User: What chemical problem does this site pose for a binder?

Advisor: It mixes oily and aromatic side chains with charged ones and exposed backbone. A binder has to cover the nonpolar parts while giving any polar group it buries a partner. The target is a RimJ/RimL family protein N-acetyltransferase from the Terrabacteria group.

User: I have a 64-residue minibinder with three helices and a C-terminal tail.

Target: MELTTERLLLRPWRESDAEALYQYAKDPAVGPIAGWKPHTSVENSREIIRYILSAEGTYAVCLKNDGKPIGCVGLSLGEASNLHLPDTEGEIGYWIGVPFWGQGLIPEAVREVMRHGFEDLKLDKIWCGYFDGNDKSRRVQEKCGFVYHHTNKDIHWKLMDDIRTEHVTCITRQEWERQK

Starting binder: MTFEERMKFMAKYADEEQQEKFRRIHDRMMEAEKNGELSPEAEKRFRRRLARAFKEAVGLPFVR

Structure prediction before any mutation:
Amino acid sequence: MELTTERLLLRPWRESDAEALYQYAKDPAVGPIAGWKPHTSVENSREIIRYILSAEGTYAVCLKNDGKPIGCVGLSLGEASNLHLPDTEGEIGYWIGVPFWGQGLIPEAVREVMRHGFEDLKLDKIWCGYFDGNDKSRRVQEKCGFVYHHTNKDIHWKLMDDIRTEHVTCITRQEWERQK
Amino acid sequence: MTFEERMKFMAKYADEEQQEKFRRIHDRMMEAEKNGELSPEAEKRFRRRLARAFKEAVGLPFVR
């Protein structure tokens, strides 16, 4: 399934995307602030596409006129979310390569995934979150209408073996309909 | 892709507890299939839990 916006094509990942993925995901500015380690090789990226990014609701963010991925956006439904959601709810996550920061591309992608979740999938609520200090992600969530819900402190984030504070936000279908 | 291939990938990142969690979810799905109890809805639920287990082990590109 493909989704489209003004500037973007959101499509399933393909293993042939591995070189483009590696180009951006190797940058330590991208993953660690969001809780994941930089990719280490094209082969590592290809494995991550094969085993991880193939999951339901996970999209490569592509500029329409290029077709190569520059980032990722996903909607994790129900038990696929780390929040252990009911099947009527989802969680959005995203990242974008450093050269594409500050252009409004992630809010554009997120708004389309929200539309898909509420309109096509009939979700009742969509969740997001950001680690304390990730101001860019906080602003994306604010721009897209997410409302602060609660904070989880002193999380041992196993993948990065550190301690993090996470701010959780959400938006209901009713709230989203009032804003569109 | 086979379960063995998935476990081999998982083992690169996951400790024994995480690997055992993934195996248990897989085994429950296979048992449901064997017993004719793997409806499309049940399969979707199992696959979502498996996806989360992988995501927890490797750290996927969703913002936190």

What kind of evidence is there?

Advisor: All structures and effects on binding here are computed predictions, not measurements.

User: What happens with L to G at position 60 and P to H at position 61, in the tail?

Advisor: The design is predicted to bind more tightly and becomes the current lead. Glycine gives up most of leucine's packing on target I52. Histidine trades proline's contacts with target L53 and C72 for W36, H39 and I48, hydrogen-bonding to H39 and, through its backbone, to W95. A more flexible tail may let it reach these partners.

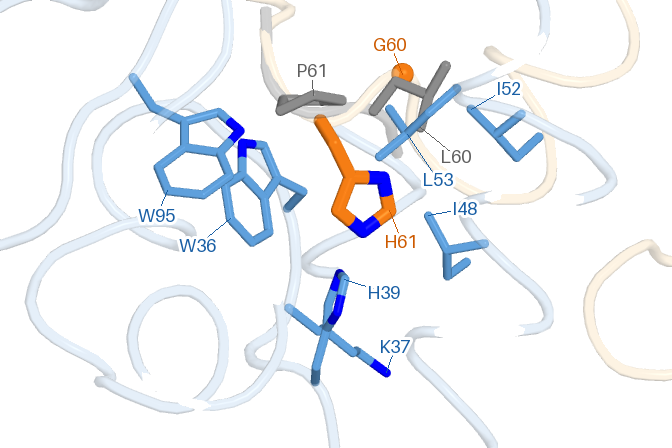
L to G at position 60 and P to H at position 61 near target W36, H39 and W95, with old side chains gray, new ones orange and target residues blue. In every panel, a dashed line is a polar contact in that particular model; the description keeps to bonds found in a majority of the models.

User: What about M to P at position 1, R to A at position 28 and K to R at position 55?

Advisor: This scores level with the current lead, which stays. At the N-terminus, proline covers target R50 and Y51 as methionine does. Position 28, in helix 2, has no lasting contact either way. In helix 3, arginine keeps lysine's hydrogen bond to the target's A80 backbone and exchanges S76 for N82, apparently an even trade.

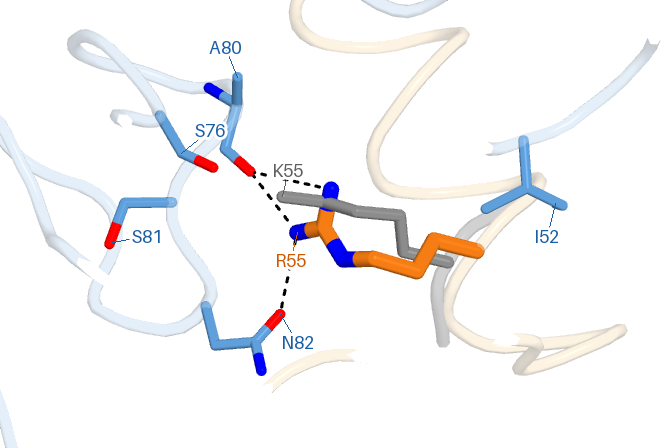
K to R at position 55, with target S76, A80 and N82.

User: And F to L at position 9 and Y to I at position 13, in helix 1, with F to Y at position 54, in helix 3?

Advisor: These are predicted to destabilize the complex greatly. Leucine keeps target Y51 but loses E47, and isoleucine has no hydroxyl to hydrogen-bond to target N44. The new tyrosine holds target Y51 but leaves I52. The thinner coverage of this target helix may explain the drop.

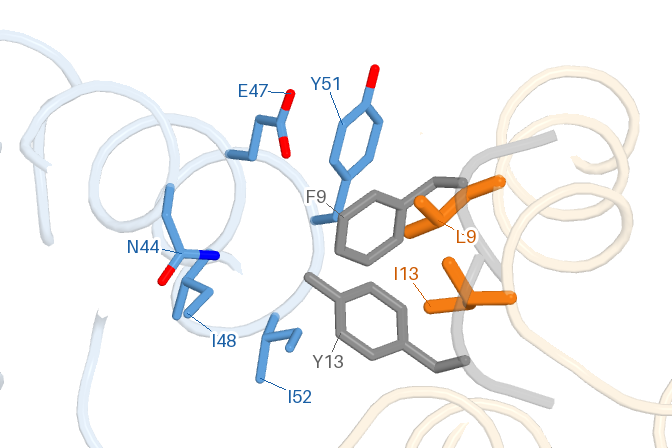
F to L at position 9 and Y to I at position 13, with target N44, E47 and Y51.

User: How do R to M at position 6, in helix 1, and F to G at position 62, in the tail, fare?

Advisor: Predicted binding is essentially unchanged, so neither is kept. Methionine packs on target Y51, which arginine only grazes. Glycine loses the ring's contacts with target T58, G74, G93 and Y94 but makes a backbone hydrogen bond to W36. The gains may offset the loss.

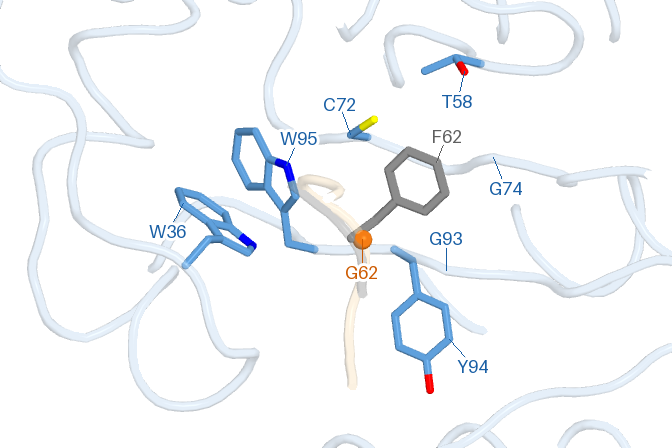
F to G at position 62, with target W36, T58, G74 and G93.

User: In helix 3, what of R to V at position 48 and R to H at position 49?

Advisor: The design scores far below the current lead. Binder R48 forms salt bridges with target E56 and D87 and lies along L77, E79 and A80, whereas valine reaches only E79. Histidine loses R49's contact with target E79. Removing positive charge from this acidic patch is a likely cost.

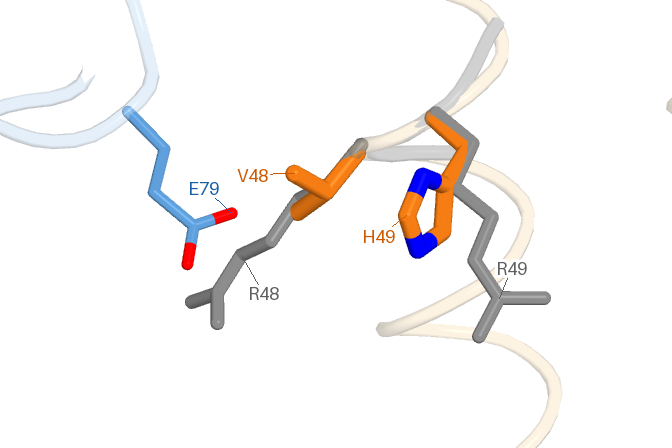
R to V at position 48 and R to H at position 49 beside target E79, with the old binder overlaid on the new pose.

User: Suppose that helix takes R to M at position 45 and R to E at position 48.

Advisor: The pair is computed to be strongly unfavorable. Neither new residue keeps a stable contact, so R45's salt bridge to target D87 disappears along with R48's interactions. Glutamate is probably repelled by the acidic surface.

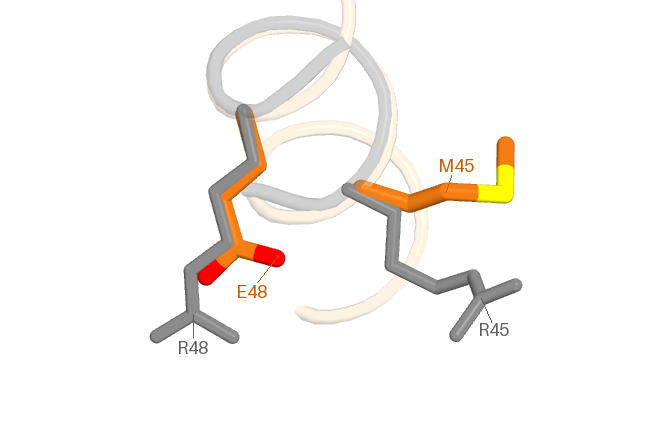
R to M at position 45 and R to E at position 48, with the old binder overlaid on the new pose and no target residue near enough to draw.

User: What about R to A at position 45 with F to Y at position 62?

Advisor: This is predicted to bind more weakly. Alanine cannot pair with target D87. Tyrosine keeps target G93 and Y94 and hydrogen-bonds to S76, but leaves T58 and G74. Either mutation could be responsible.

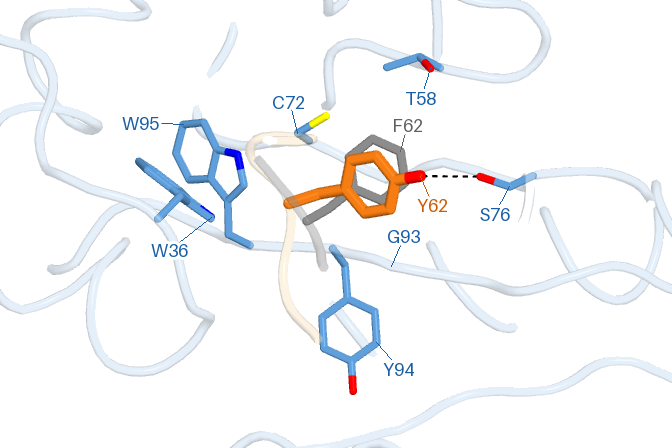
F to Y at position 62, with target S76, G93 and Y94.

User: And E to I at position 5, in helix 1, with F to D at position 54?

Advisor: The computed effect is neutral, and the current lead stands. Position 5 only brushes target Y51 either way. Aspartate loses target Y51 but still meets I52, while binder R6 gains a hydrogen bond to the Y51 backbone. The ring at 54 seems dispensable.

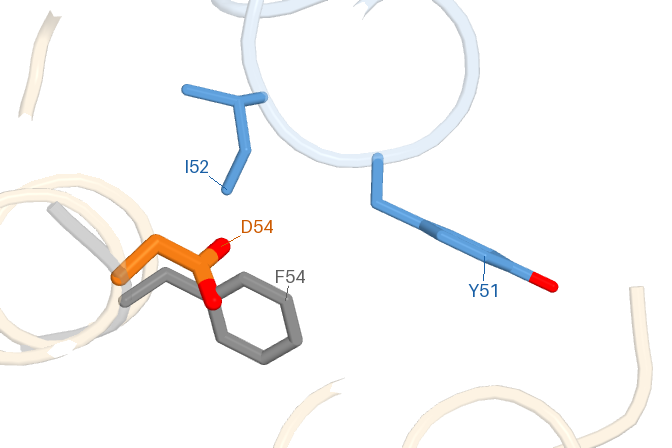
F to D at position 54, with target Y51 and I52.

User: What comes of F to I at position 9, E to W at position 56, in helix 3, and H to I at position 61?

Advisor: The design is predicted to bind much more weakly. Tryptophan builds on glutamate's faint contacts, packing on target N82, W157 and L159. However, position 9 loses target E47, and position 61 loses its packing and its hydrogen bonds to target H39 and W95. Those losses plausibly outweigh the added surface.

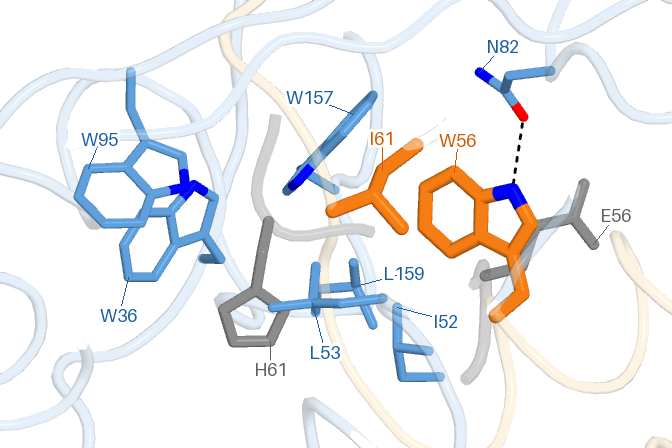
E to W at position 56 and H to I at position 61, with target W36, N82, W95 and W157.

User: Consider K to H at position 12, in helix 1, Q to F at position 18, in helix 2, and R to K at position 64, the C-terminus.

Advisor: A large destabilization of the complex is predicted. Histidine, mostly uncharged, loses the salt bridge to target E47. Phenylalanine meets target K158 as glutamine does. Lysine keeps target E91 but loses E166, perhaps because it cannot span these acids as arginine's broad guanidinium can.

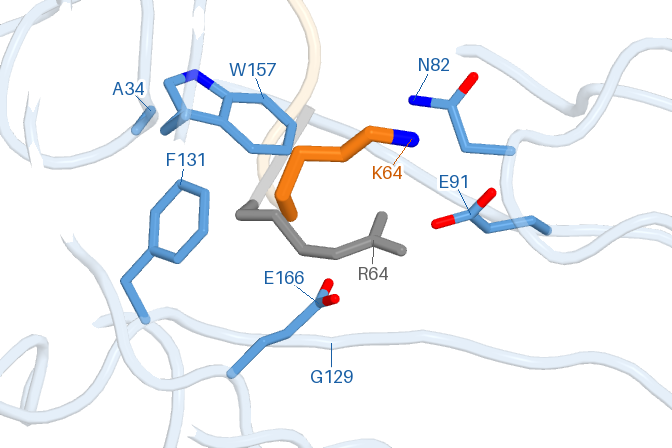
R to K at position 64, with target E91, F131 and E166.

User: How about K to F at position 12, A to G at position 57, in helix 3, and F to W at position 62?

Advisor: Together they score far below the current lead. The salt bridge to target E47 goes again. Glycine loses a faint contact with target L159 and may loosen the helix. Tryptophan keeps target T58, G74 and G93 but not Y94.

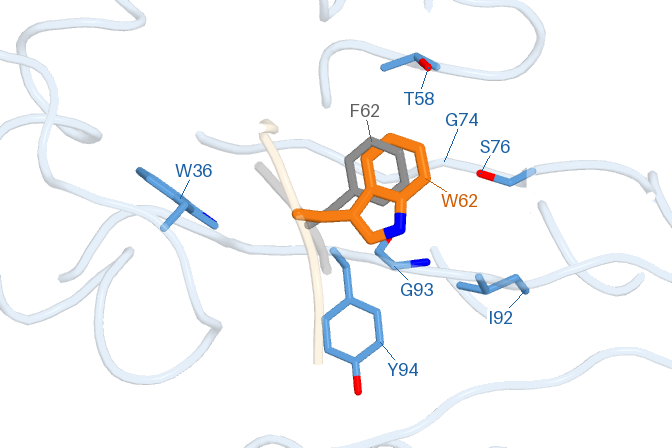
F to W at position 62, with target T58, G74, G93 and Y94.

User: What if R to N at position 48 joins A to E at position 57 and F to Y at position 62?

Advisor: Predicted binding is much weaker. Neutral asparagine touches target E79 and A80 but forms no salt bridge to E56 or D87, a likely cost. Glutamate pairs with target K158, but binder D15 loses that same partner. Tyrosine hydrogen-bonds to target T58 and leaves Y94.

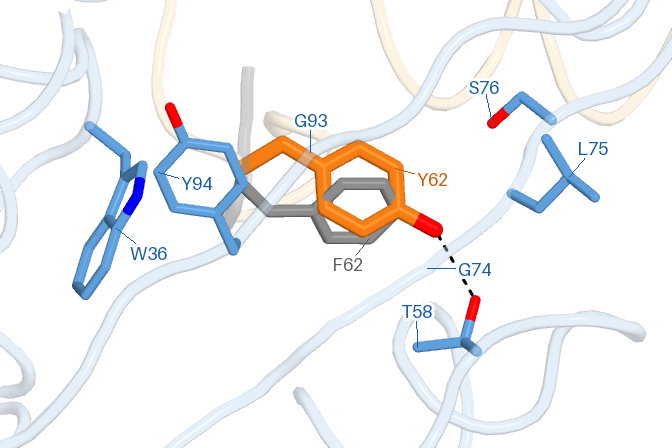
F to Y at position 62, with target T58, G74 and G93.

User: And K to F at position 55 with F to H at position 62?

Advisor: This is computed to be highly unfavorable. Phenylalanine rests on target N82 but cannot donate lysine's hydrogen bonds to S76 and A80. Histidine moves off the target's strands toward W36 and H39. Binder R45 and R48 also lose contacts, suggesting a disturbance along helix 3.

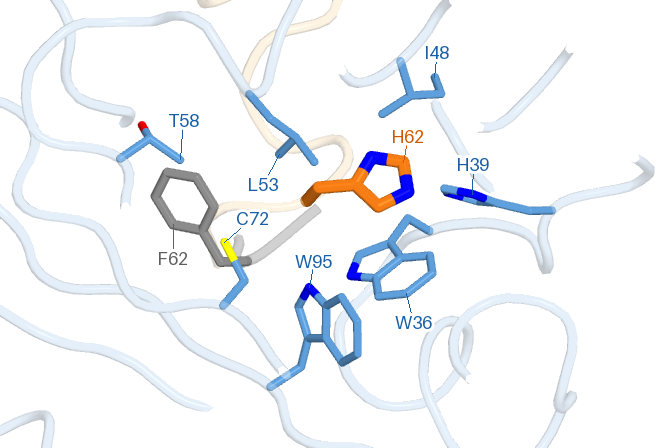
F to H at position 62, with target W36, H39, I48 and L53.

User: What do E to L at position 56 and G to M at position 59, in the tail, do?

Advisor: They are predicted to destabilize the complex severely. Both add packing, leucine on target N82 and methionine on W36 and I52. Yet binder H61 shifts from target W36 toward N82, and binder R52 loses its salt bridge and hydrogen bond to E79. Methionine may crowd a tail that relies on glycine's flexibility.

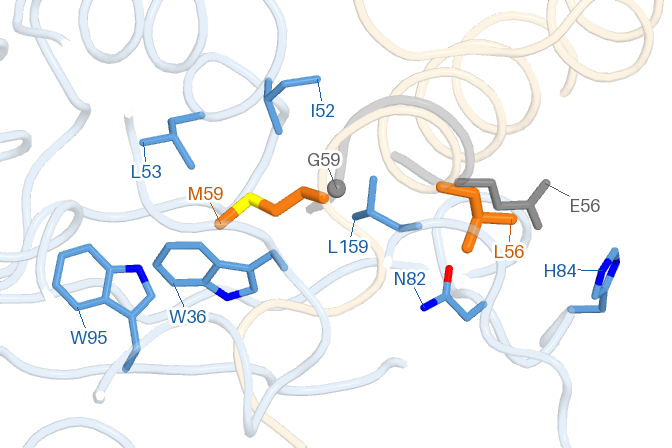
E to L at position 56 and G to M at position 59, with target W36, I52 and N82.

User: What about R to Y at position 45, F to A at position 54 and, in the tail, V to Q at position 63?

Advisor: This design scores above the current lead and replaces it, carrying all three mutations forward. Tyrosine exchanges the salt bridge to target D87 for packing on E79. Alanine gives up most contact with target Y51 and I52, while binder R6 hydrogen-bonds to the Y51 backbone. Where valine makes only glancing contacts, glutamine packs on target Y94 and pairs with it backbone to backbone. That may anchor the tail, though no mutation can be credited alone.

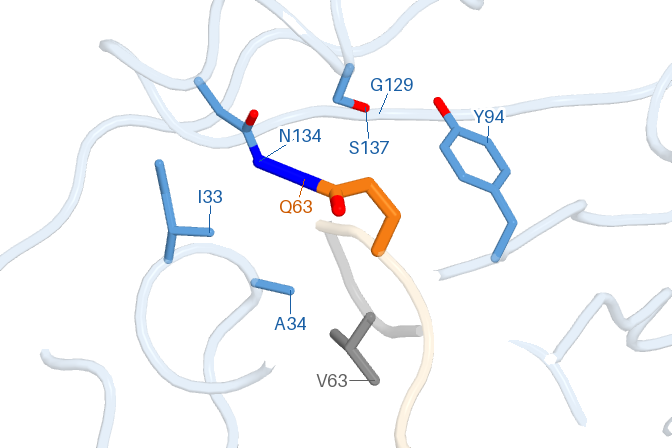
V to Q at position 63, with target A34, Y94 and N134 and the old binder overlaid on the new pose.

User: In helix 3, how do K to L at position 44 and R to K at position 49 compare?

Advisor: They leave predicted binding about the same and are not adopted. Leucine skims target E56, where lysine has no lasting contact. At 49, lysine preserves both the positive charge and the packing on target E79.

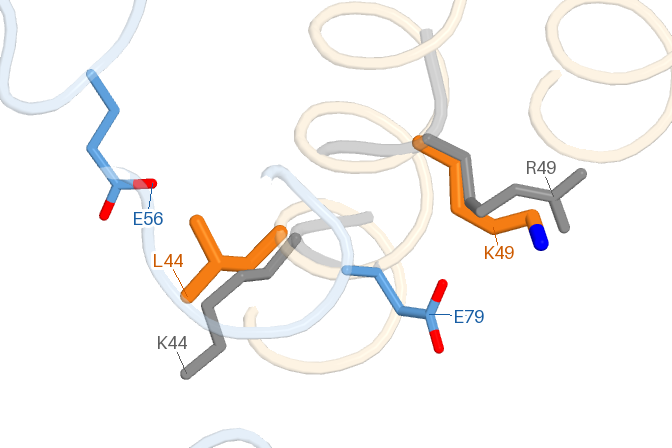
K to L at position 44 and R to K at position 49, with target E56 and E79.

User: And F to L at position 9 with R to E at position 48?

Advisor: The design is predicted to bind far more weakly. Leucine keeps target E47 and Y51 but loses I48 and I52. Glutamate hydrogen-bonds to the target's E79 backbone, but forfeits the salt bridges and brings negative charge close to D87, probably causing repulsion.

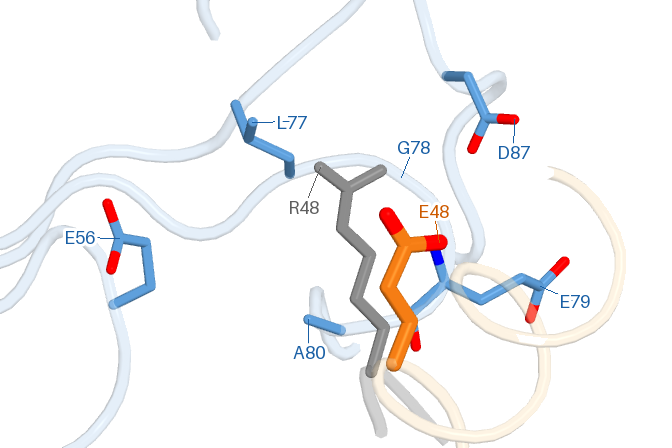
R to E at position 48, with target E56, E79 and D87.

User: Which design comes out best overall?

Advisor: The one carrying Y45, A54, G60, H61 and Q63. It scores far above the start, with a confidently predicted interface.

Final binder: MTFEERMKFMAKYADEEQQEKFRRIHDRMMEAEKNGELSPEAEKYFRRRLARAAKEAVGGHFQR

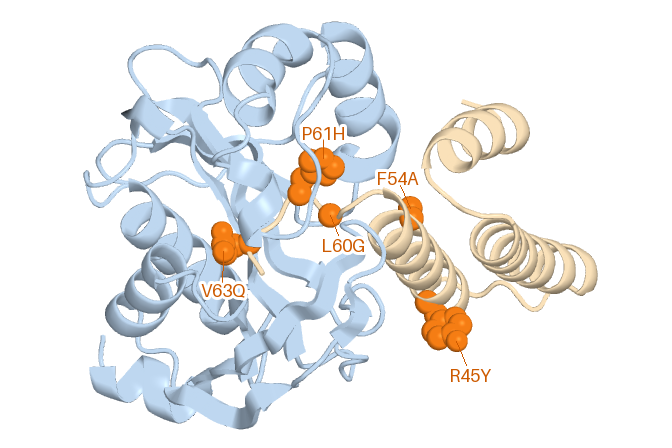
The whole final complex, with the target pale blue, the binder pale orange and side chains that differ from the start as orange spheres.

User: So what does this target want from a binder?

Advisor: The predictions favor positive charge and hydrogen-bond donors on helix 3: R48 for target E56 and D87, R52 for E79, and K55 or an arginine for the A80 backbone. On helix 1, they favor aromatic F9 against target Y51 and I52, K12 paired with E47, and Y13 reaching N44. In the tail, they favor glycines at 59 and 60, H61 beside target H39, Q63 backbone-paired with Y94, and R64 bridging E91 and E166. Position 54 can be small.

They disfavor neutral or acidic residues at 48, aliphatic ones at 9, losing the charge at 12, and extra bulk that displaces polar contacts. At 62, phenylalanine is the safer aromatic, though glycine appears tolerated. Since every design combines mutations, these preferences for individual positions remain inferences.